Side-chain replacements in a minibinder against a LysR family regulator

The target was a LysR family transcriptional regulator from Corynebacterium glutamicum.

Target sequence: MSIDLRNIELLVAAVDCRSITEGAQAVGLSLSAASSRITALEKKHGVSLLQRLRSGVVPTEAGEVVLIQSRRLLEQADLLTSAFQQHQKRTSNW

Starting binder sequence: MTEEEAFEAKRKVRKKFFKANQEIQSYLQALEEAGAFDDEVQFLKFEAQKQFLLLLAAGKDKELLKKHYKNLKKVYKRLKELYEKAQQ

The two are predicted to dock like this:
Amino acid sequence: MSIDLRNIELLVAAVDCRSITEGAQAVGLSLSAASSRITALEKKHGVSLLQRLRSGVVPTEAGEVVLIQSRRLLEQADLLTSAFQQHQKRTSNW
Amino acid sequence: MTEEEAFEAKRKVRKKFFKANQEIQSYLQALEEAGAFDDEVQFLKFEAQKQFLLLLAAGKDKELLKKHYKNLKKVYKRLKELYEKAQQ
């Protein structure tokens, strides 16, 4: 099973915005590319992650569980990147 | 405050964040093409990436969303300054 962080970012952004269109913009994709990626992700894992309501796009029950882990994954990705930066040869501070 | 009012307040912060981040990516590309991609630009690129990941990780926490937007704005302002210098 391969996990693509860009698809995870897209999924989280779409839910945060309640909109695949706004989520696509957040990650620099066209709406059609974003919709295709979300559909492919759902098909690959055999689960429905998002549903469309009148108020916008929201996660399914499975989508809610996936989102909790997705946010944790993104936090860990930041920590991993920070670890590389902290151990570079030159002294750097923000 | 209703749930929908709280969502709209956070949506406004997210929209500003995503717009600023798009402009940051444009400045990063322009600086690279101009041969002005130094250690400070590299650091600012990593800071923007960090704030983007943390914004998505923050979910519904409005104070964290505002914090990450504030930090992104600092990156944006500095990259804009560096880009303008490189054009001179």

All structures and outcomes described here are model predictions, and none has been checked by experiment.

The first variant put tyrosine in place of Lys15 and alanine in place of Leu56 in the starting binder, the initial template. It came out far behind in the prediction and could not be placed reliably on the target. Lys15, in the binder's first helix, had made no steady contact, whereas Leu56, in the second, had rested against target Glu9, Val12, Ala13 and Leu74. Alanine is probably too small to fill that largely nonpolar site, although the tyrosine may also have contributed.

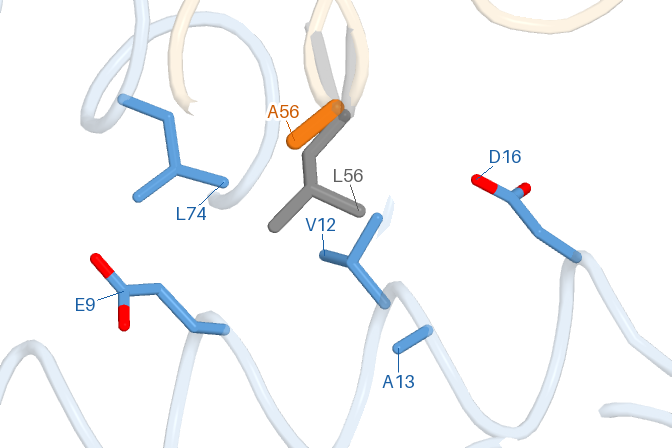
Alanine (orange) in place of Leu56 (gray), overlaid on the template's pose, with target Glu9, Val12, Ala13, Asp16 and Leu74 (blue). Here and below, any dashes link polar atoms that lie close in one sampled model; only those that persist from model to model count as bonds in the text.

Phenylalanine in place of Asp39 and methionine in place of Leu53 were together disfavored by the calculation. Position 39 only grazed the target with either side chain, and methionine lay against target Ala77 and Asp78 as leucine had. Binder Phe43 gained contact with target Lys89, but binder Lys50 lost its salt bridge to Asp78, which may explain the setback.

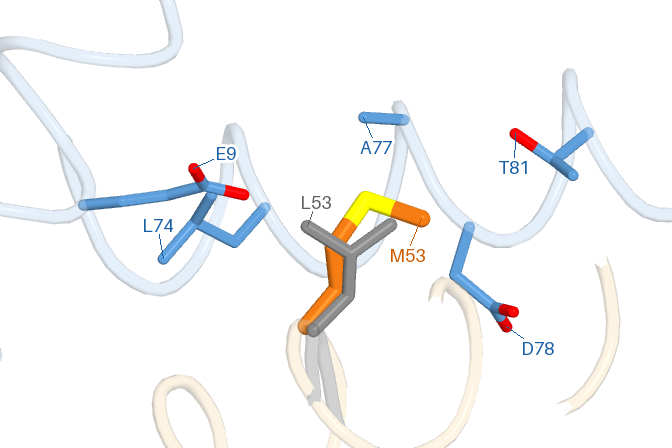
Methionine in place of Leu53, with target Leu74, Ala77, Asp78 and Thr81.

Arginine in place of Glu4, with leucine in place of Lys15, was predicted to weaken binding greatly. Glu4 had formed a salt bridge with target Arg18, whereas arginine, presumably repelled by the like charge, found no partner. Leu15 reached target Glu22, but the binder shifted and its Lys50 again parted from target Asp78.

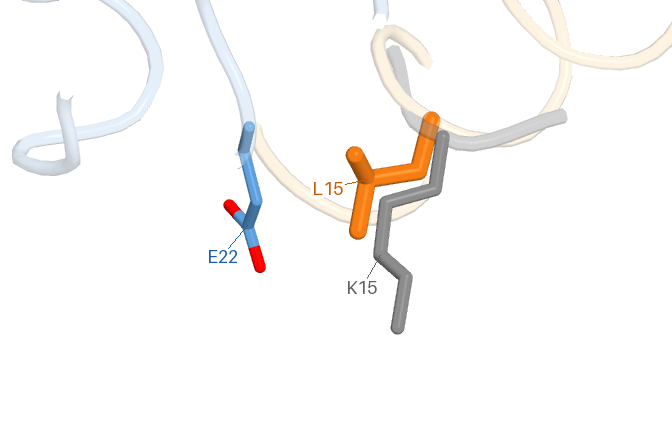
Leucine in place of Lys15, with target Glu22.

A variant with isoleucine in place of Arg14 and proline in place of Phe18 fell far behind in the prediction, leaving the binding mode uncertain. Arg14 had lain against target Asp16 and hydrogen-bonded to its backbone, and Phe18 had covered target Ala26. Isoleucine's side chain cannot donate that bond, and proline tends to break helices, so either could have unsettled the first helix's hold.

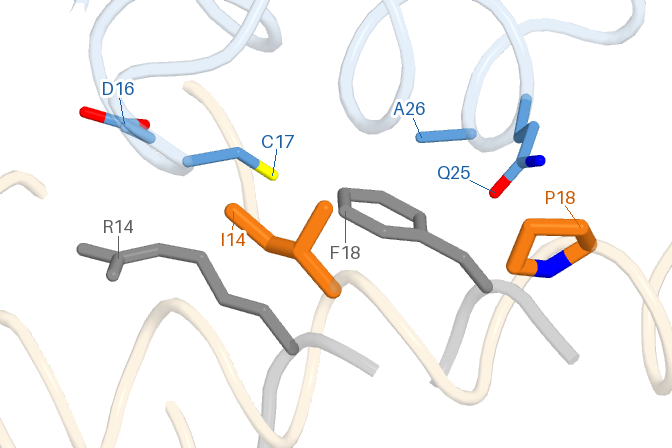
Isoleucine in place of Arg14 and proline in place of Phe18, with target Asp16, Cys17, Gln25 and Ala26.

Tyrosine in place of Phe52 and alanine in place of Leu53 were strongly disfavored by the calculation. No dependable complex emerged. These second-helix neighbors had contacted target Glu9 and the Ala77–Asp78 pair, respectively. Shortening the leucine plausibly left a gap, though the cost of tyrosine's added hydroxyl could not be judged separately.

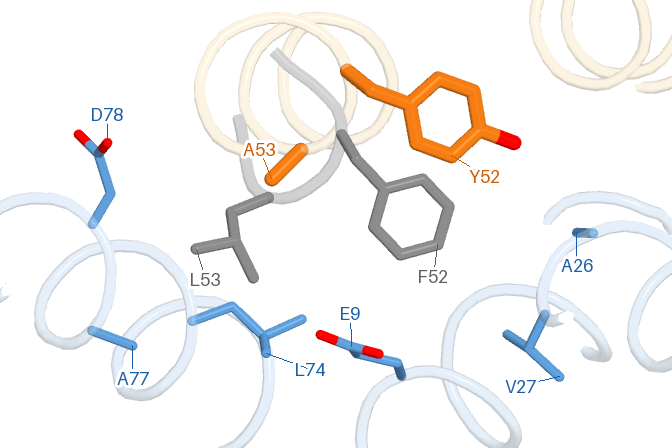
Tyrosine in place of Phe52 and alanine in place of Leu53, overlaid on the template's pose, with target Glu9, Ala26, Ala77 and Asp78.

Lysine in place of Gln49, on its own, was predicted to strengthen binding. The glutamine, in the second helix, had no steady partner, whereas lysine formed a salt bridge with target Glu9. Binder Phe52 and Leu56 already bordered that glutamate, so the gain likely came from giving a partly enclosed acid a countercharge. This variant became the template.

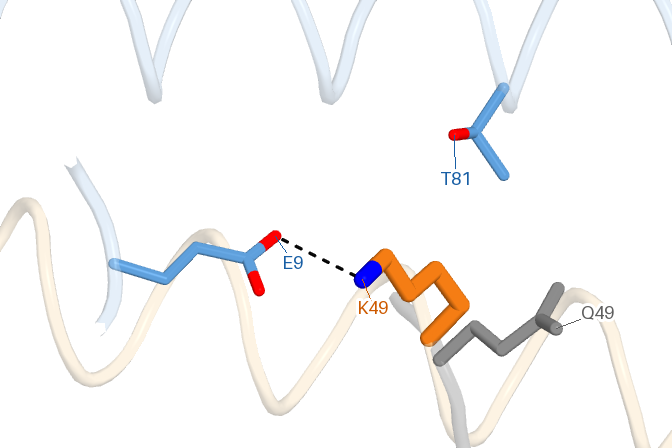
Lysine in place of Gln49, with target Glu9 and Thr81.

With arginine in place of Gln42 and alanine in place of Leu53, the binder came out far behind the new template in the prediction. Gln42 had touched target Gln88, and Leu53 target Ala77 and Asp78, but the variant had no trustworthy placement. Alanine at 53 had now accompanied the same result alongside different replacements, which suggested that the leucine's bulk mattered.

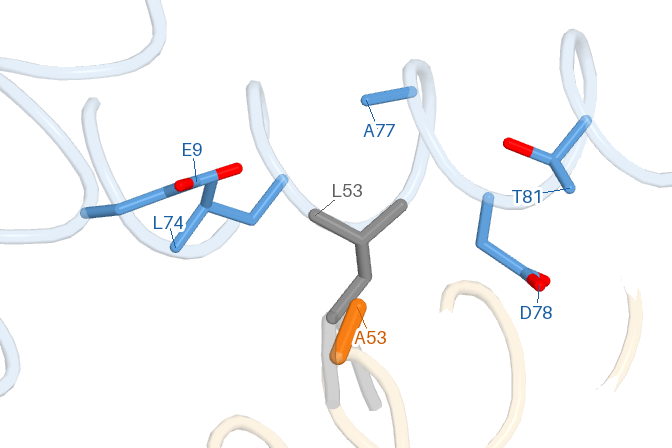
Alanine in place of Leu53, overlaid on the template's pose, with target Leu74, Ala77, Asp78 and Thr81.

Serine in place of Gln22 and isoleucine in place of Leu56 were predicted to weaken binding sharply. The binder's position again became uncertain. Serine may be too short to keep glutamine's hydrogen bond to the backbone of target Gln25. Isoleucine matches leucine in size but branches nearer the backbone, and may fit poorly among target Val12, Ala13 and Leu74.

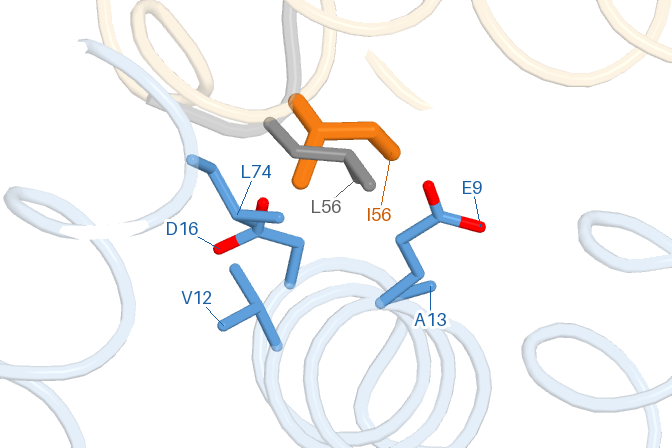
Isoleucine in place of Leu56, with target Glu9, Val12, Ala13 and Leu74.

The calculation disfavored glutamate in place of Phe7 combined with serine in place of Phe43. The rings had lain against target Arg18 and Lys89, respectively, and neither new residue kept a steady contact. Glu7 did not pair with Arg18, and binder Glu4 lost its own salt bridge there. New packing by binder Phe52, Leu53 and Ala57 apparently did not compensate.

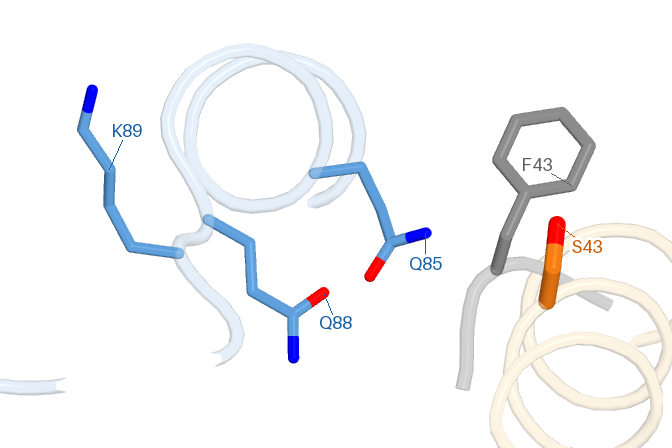
Serine in place of Phe43, with target Gln85, Gln88 and Lys89.

Glutamine in place of Glu8 and asparagine in place of Gln22 came out ahead in the prediction. Position 8 stayed free of steady contacts, and the shorter amide at 22 preserved the hydrogen bond to the backbone of target Gln25. Binder Lys49 additionally settled against target Thr81. These small differences did not clearly explain the gain, but both replacements entered the template.

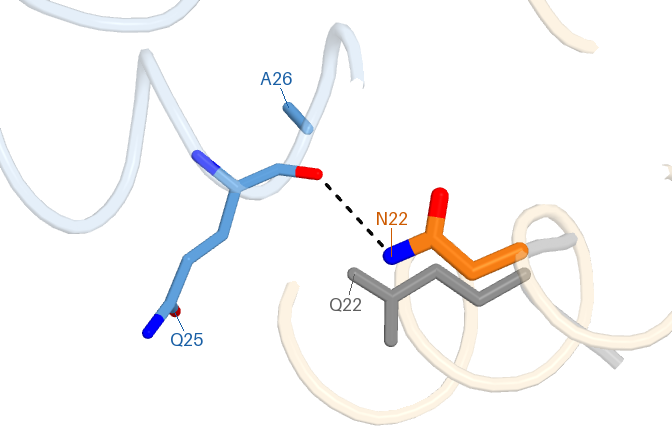
Asparagine in place of Gln22, with target Gln25 and Ala26.

Leucine in place of Ala57, tested alone, was predicted to weaken binding. Alanine had only brushed target Arg71 and Glu75, while leucine pressed against both and against Leu74. Although binder Arg11 gained packing on target Glu22, the backbone hydrogen bonds from binder Leu56 to target Arg71 and from binder Phe43 to target Gln85 disappeared, as did contact between binder Lys50 and target Thr81. The extra bulk seemed to pry the second helix from its seat.

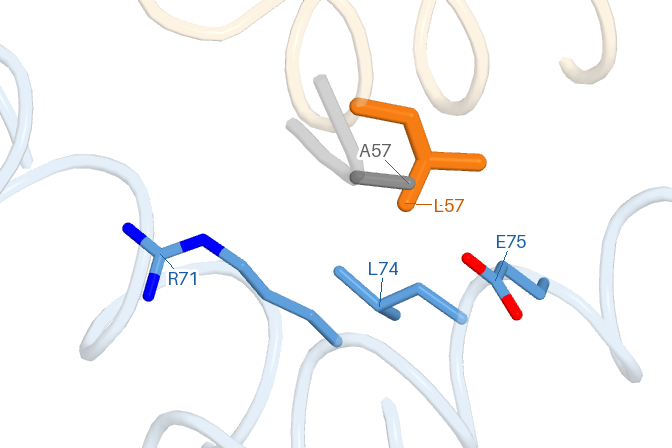
Leucine in place of Ala57, with target Arg71, Leu74 and Glu75.

Alanine in place of Glu4, paired with tyrosine in place of Phe18, came out behind in the prediction. Tyrosine kept the ring's contacts with target Cys17 and Ala26, but alanine gave up the salt bridge to target Arg18. Binder Phe7, Phe43 and Phe46 each lost an interaction too. The missing charge was a plausible cause, though not an isolated one.

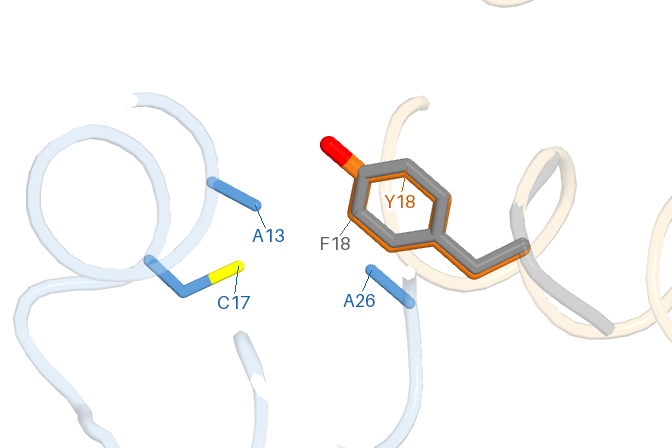
Tyrosine in place of Phe18, with target Ala13, Cys17 and Ala26.

Tyrosine in place of Phe7 and leucine in place of Phe46 were disfavored by the calculation. Tyr7 hydrogen-bonded to the backbone of target Cys17, and binder Arg14 gained a salt bridge with target Asp16. However, Phe46 had spanned target Thr81, Phe84, Gln85 and Gln88, whereas leucine reached only Thr81 and Gln85, and binder Lys49 slipped off Thr81. The lost packing may have outweighed the polar gains.

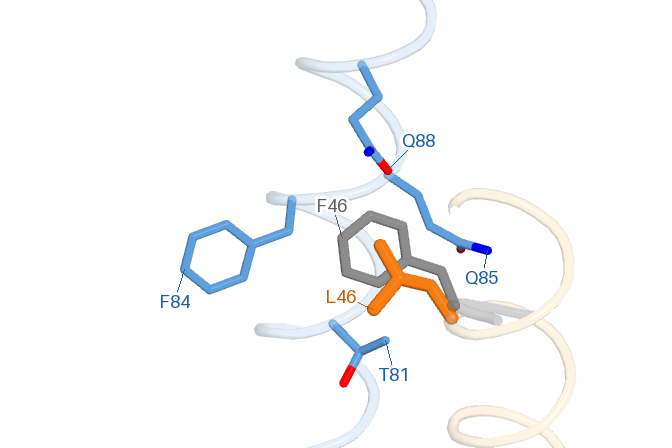
Leucine in place of Phe46, with target Thr81, Phe84, Gln85 and Gln88.

Lysine in place of Leu54, with asparagine in place of Asp61, was favored by the calculation. Leucine had offered target Asp78 only a nonpolar surface; lysine retained the packing and added a salt bridge. Position 61, in a binder loop, made no steady contact before or after. The charge pair was the likelier source of the gain, and both replacements were carried into the template.

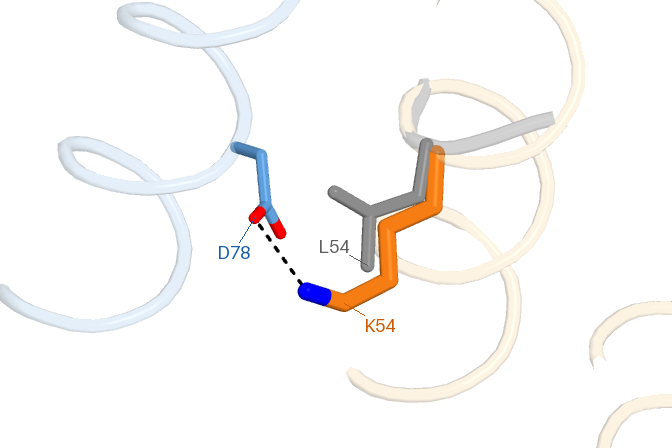
Lysine in place of Leu54, with target Asp78.

Arginine in place of Phe52 and alanine in place of Leu56 put the binder far behind in the prediction. Arg52 formed a salt bridge with target Glu9, but binder Lys49 lost its own, and phenylalanine's contact with target Ala26 vanished. Ala56 kept the backbone hydrogen bond to target Arg71 but none of leucine's packing. Binder Asn22 also released target Gln25, and binder Phe46 left target Phe84. In effect, hydrophobic contact seemed to have been spent on merely changing Glu9's partner.

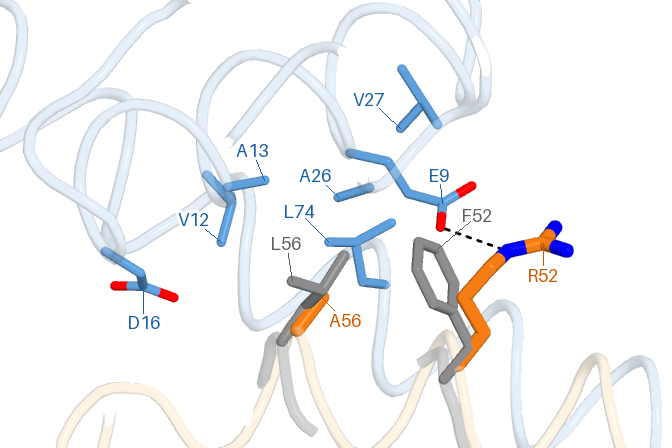
Arginine in place of Phe52 and alanine in place of Leu56, with target Glu9, Val12, Ala13, Ala26 and Leu74.

Tryptophan in place of Lys50 and asparagine in place of Leu53 were predicted to weaken binding severely. No reliable arrangement was found. Lys50 had lain against target Thr81 and hydrogen-bonded to Ser82, a role for which tryptophan is probably too bulky. Asparagine put a polar group where leucine had covered target Ala77, and either change could have been responsible.

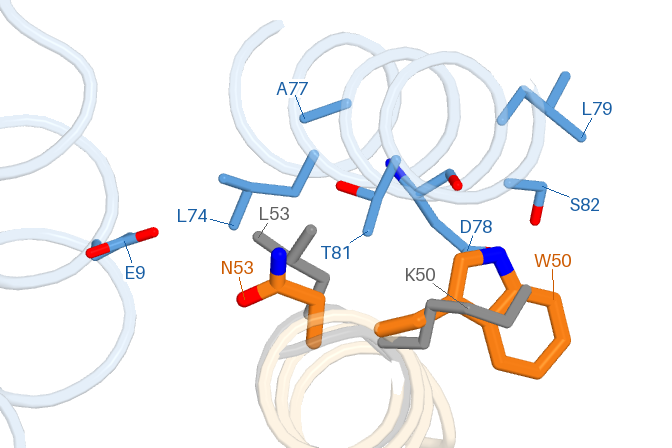
Tryptophan in place of Lys50 and asparagine in place of Leu53, overlaid on the template's pose, with target Ala77, Asp78, Thr81 and Ser82.

The best design overall was the last template, which carried Gln8, Asn22, Lys49, Lys54 and Asn61. It came out far ahead of the starting binder in the prediction, with a confidently modelled interface.

Final binder sequence: MTEEEAFQAKRKVRKKFFKANNEIQSYLQALEEAGAFDDEVQFLKFEAKKQFLKLLAAGKNKELLKKHYKNLKKVYKRLKELYEKAQQ

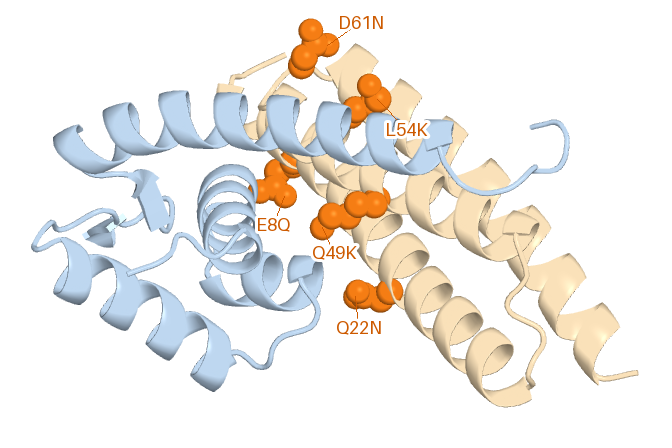
The final complex, with the target in pale blue, the binder in pale orange and side chains differing from the start as orange spheres.

For this target, the predictions favored a hydrophobic second-helix face bordered by positive charge. Binder Leu56 sat among target Val12, Ala13 and Leu74, Leu53 against Ala77, and Phe52 against Glu9 and Ala26, while the rings of Phe46 and Phe43 lay near target Phe84 and Trp94, respectively. Lysines at binder positions 49 and 54 matched target Glu9 and Asp78, and Lys50 hydrogen-bonded to target Ser82. On the binder's first helix, the favored designs kept an acid at 4 for target Arg18, rings at 7 and 18 for Cys17 and Ala26, arginines at 11 and 14 for Glu22 and Asp16, and an amide at 22 for the Gln25 backbone.

The predictions argued against enlarging binder Ala57, exchanging Leu53 or Leu56 even for similar residues, giving up the interface rings, removing the acid at 4 or putting proline in the first helix. Only the replacements at 49 and 57 were examined alone, so the other preferences were inferred from paired changes and modelled contacts.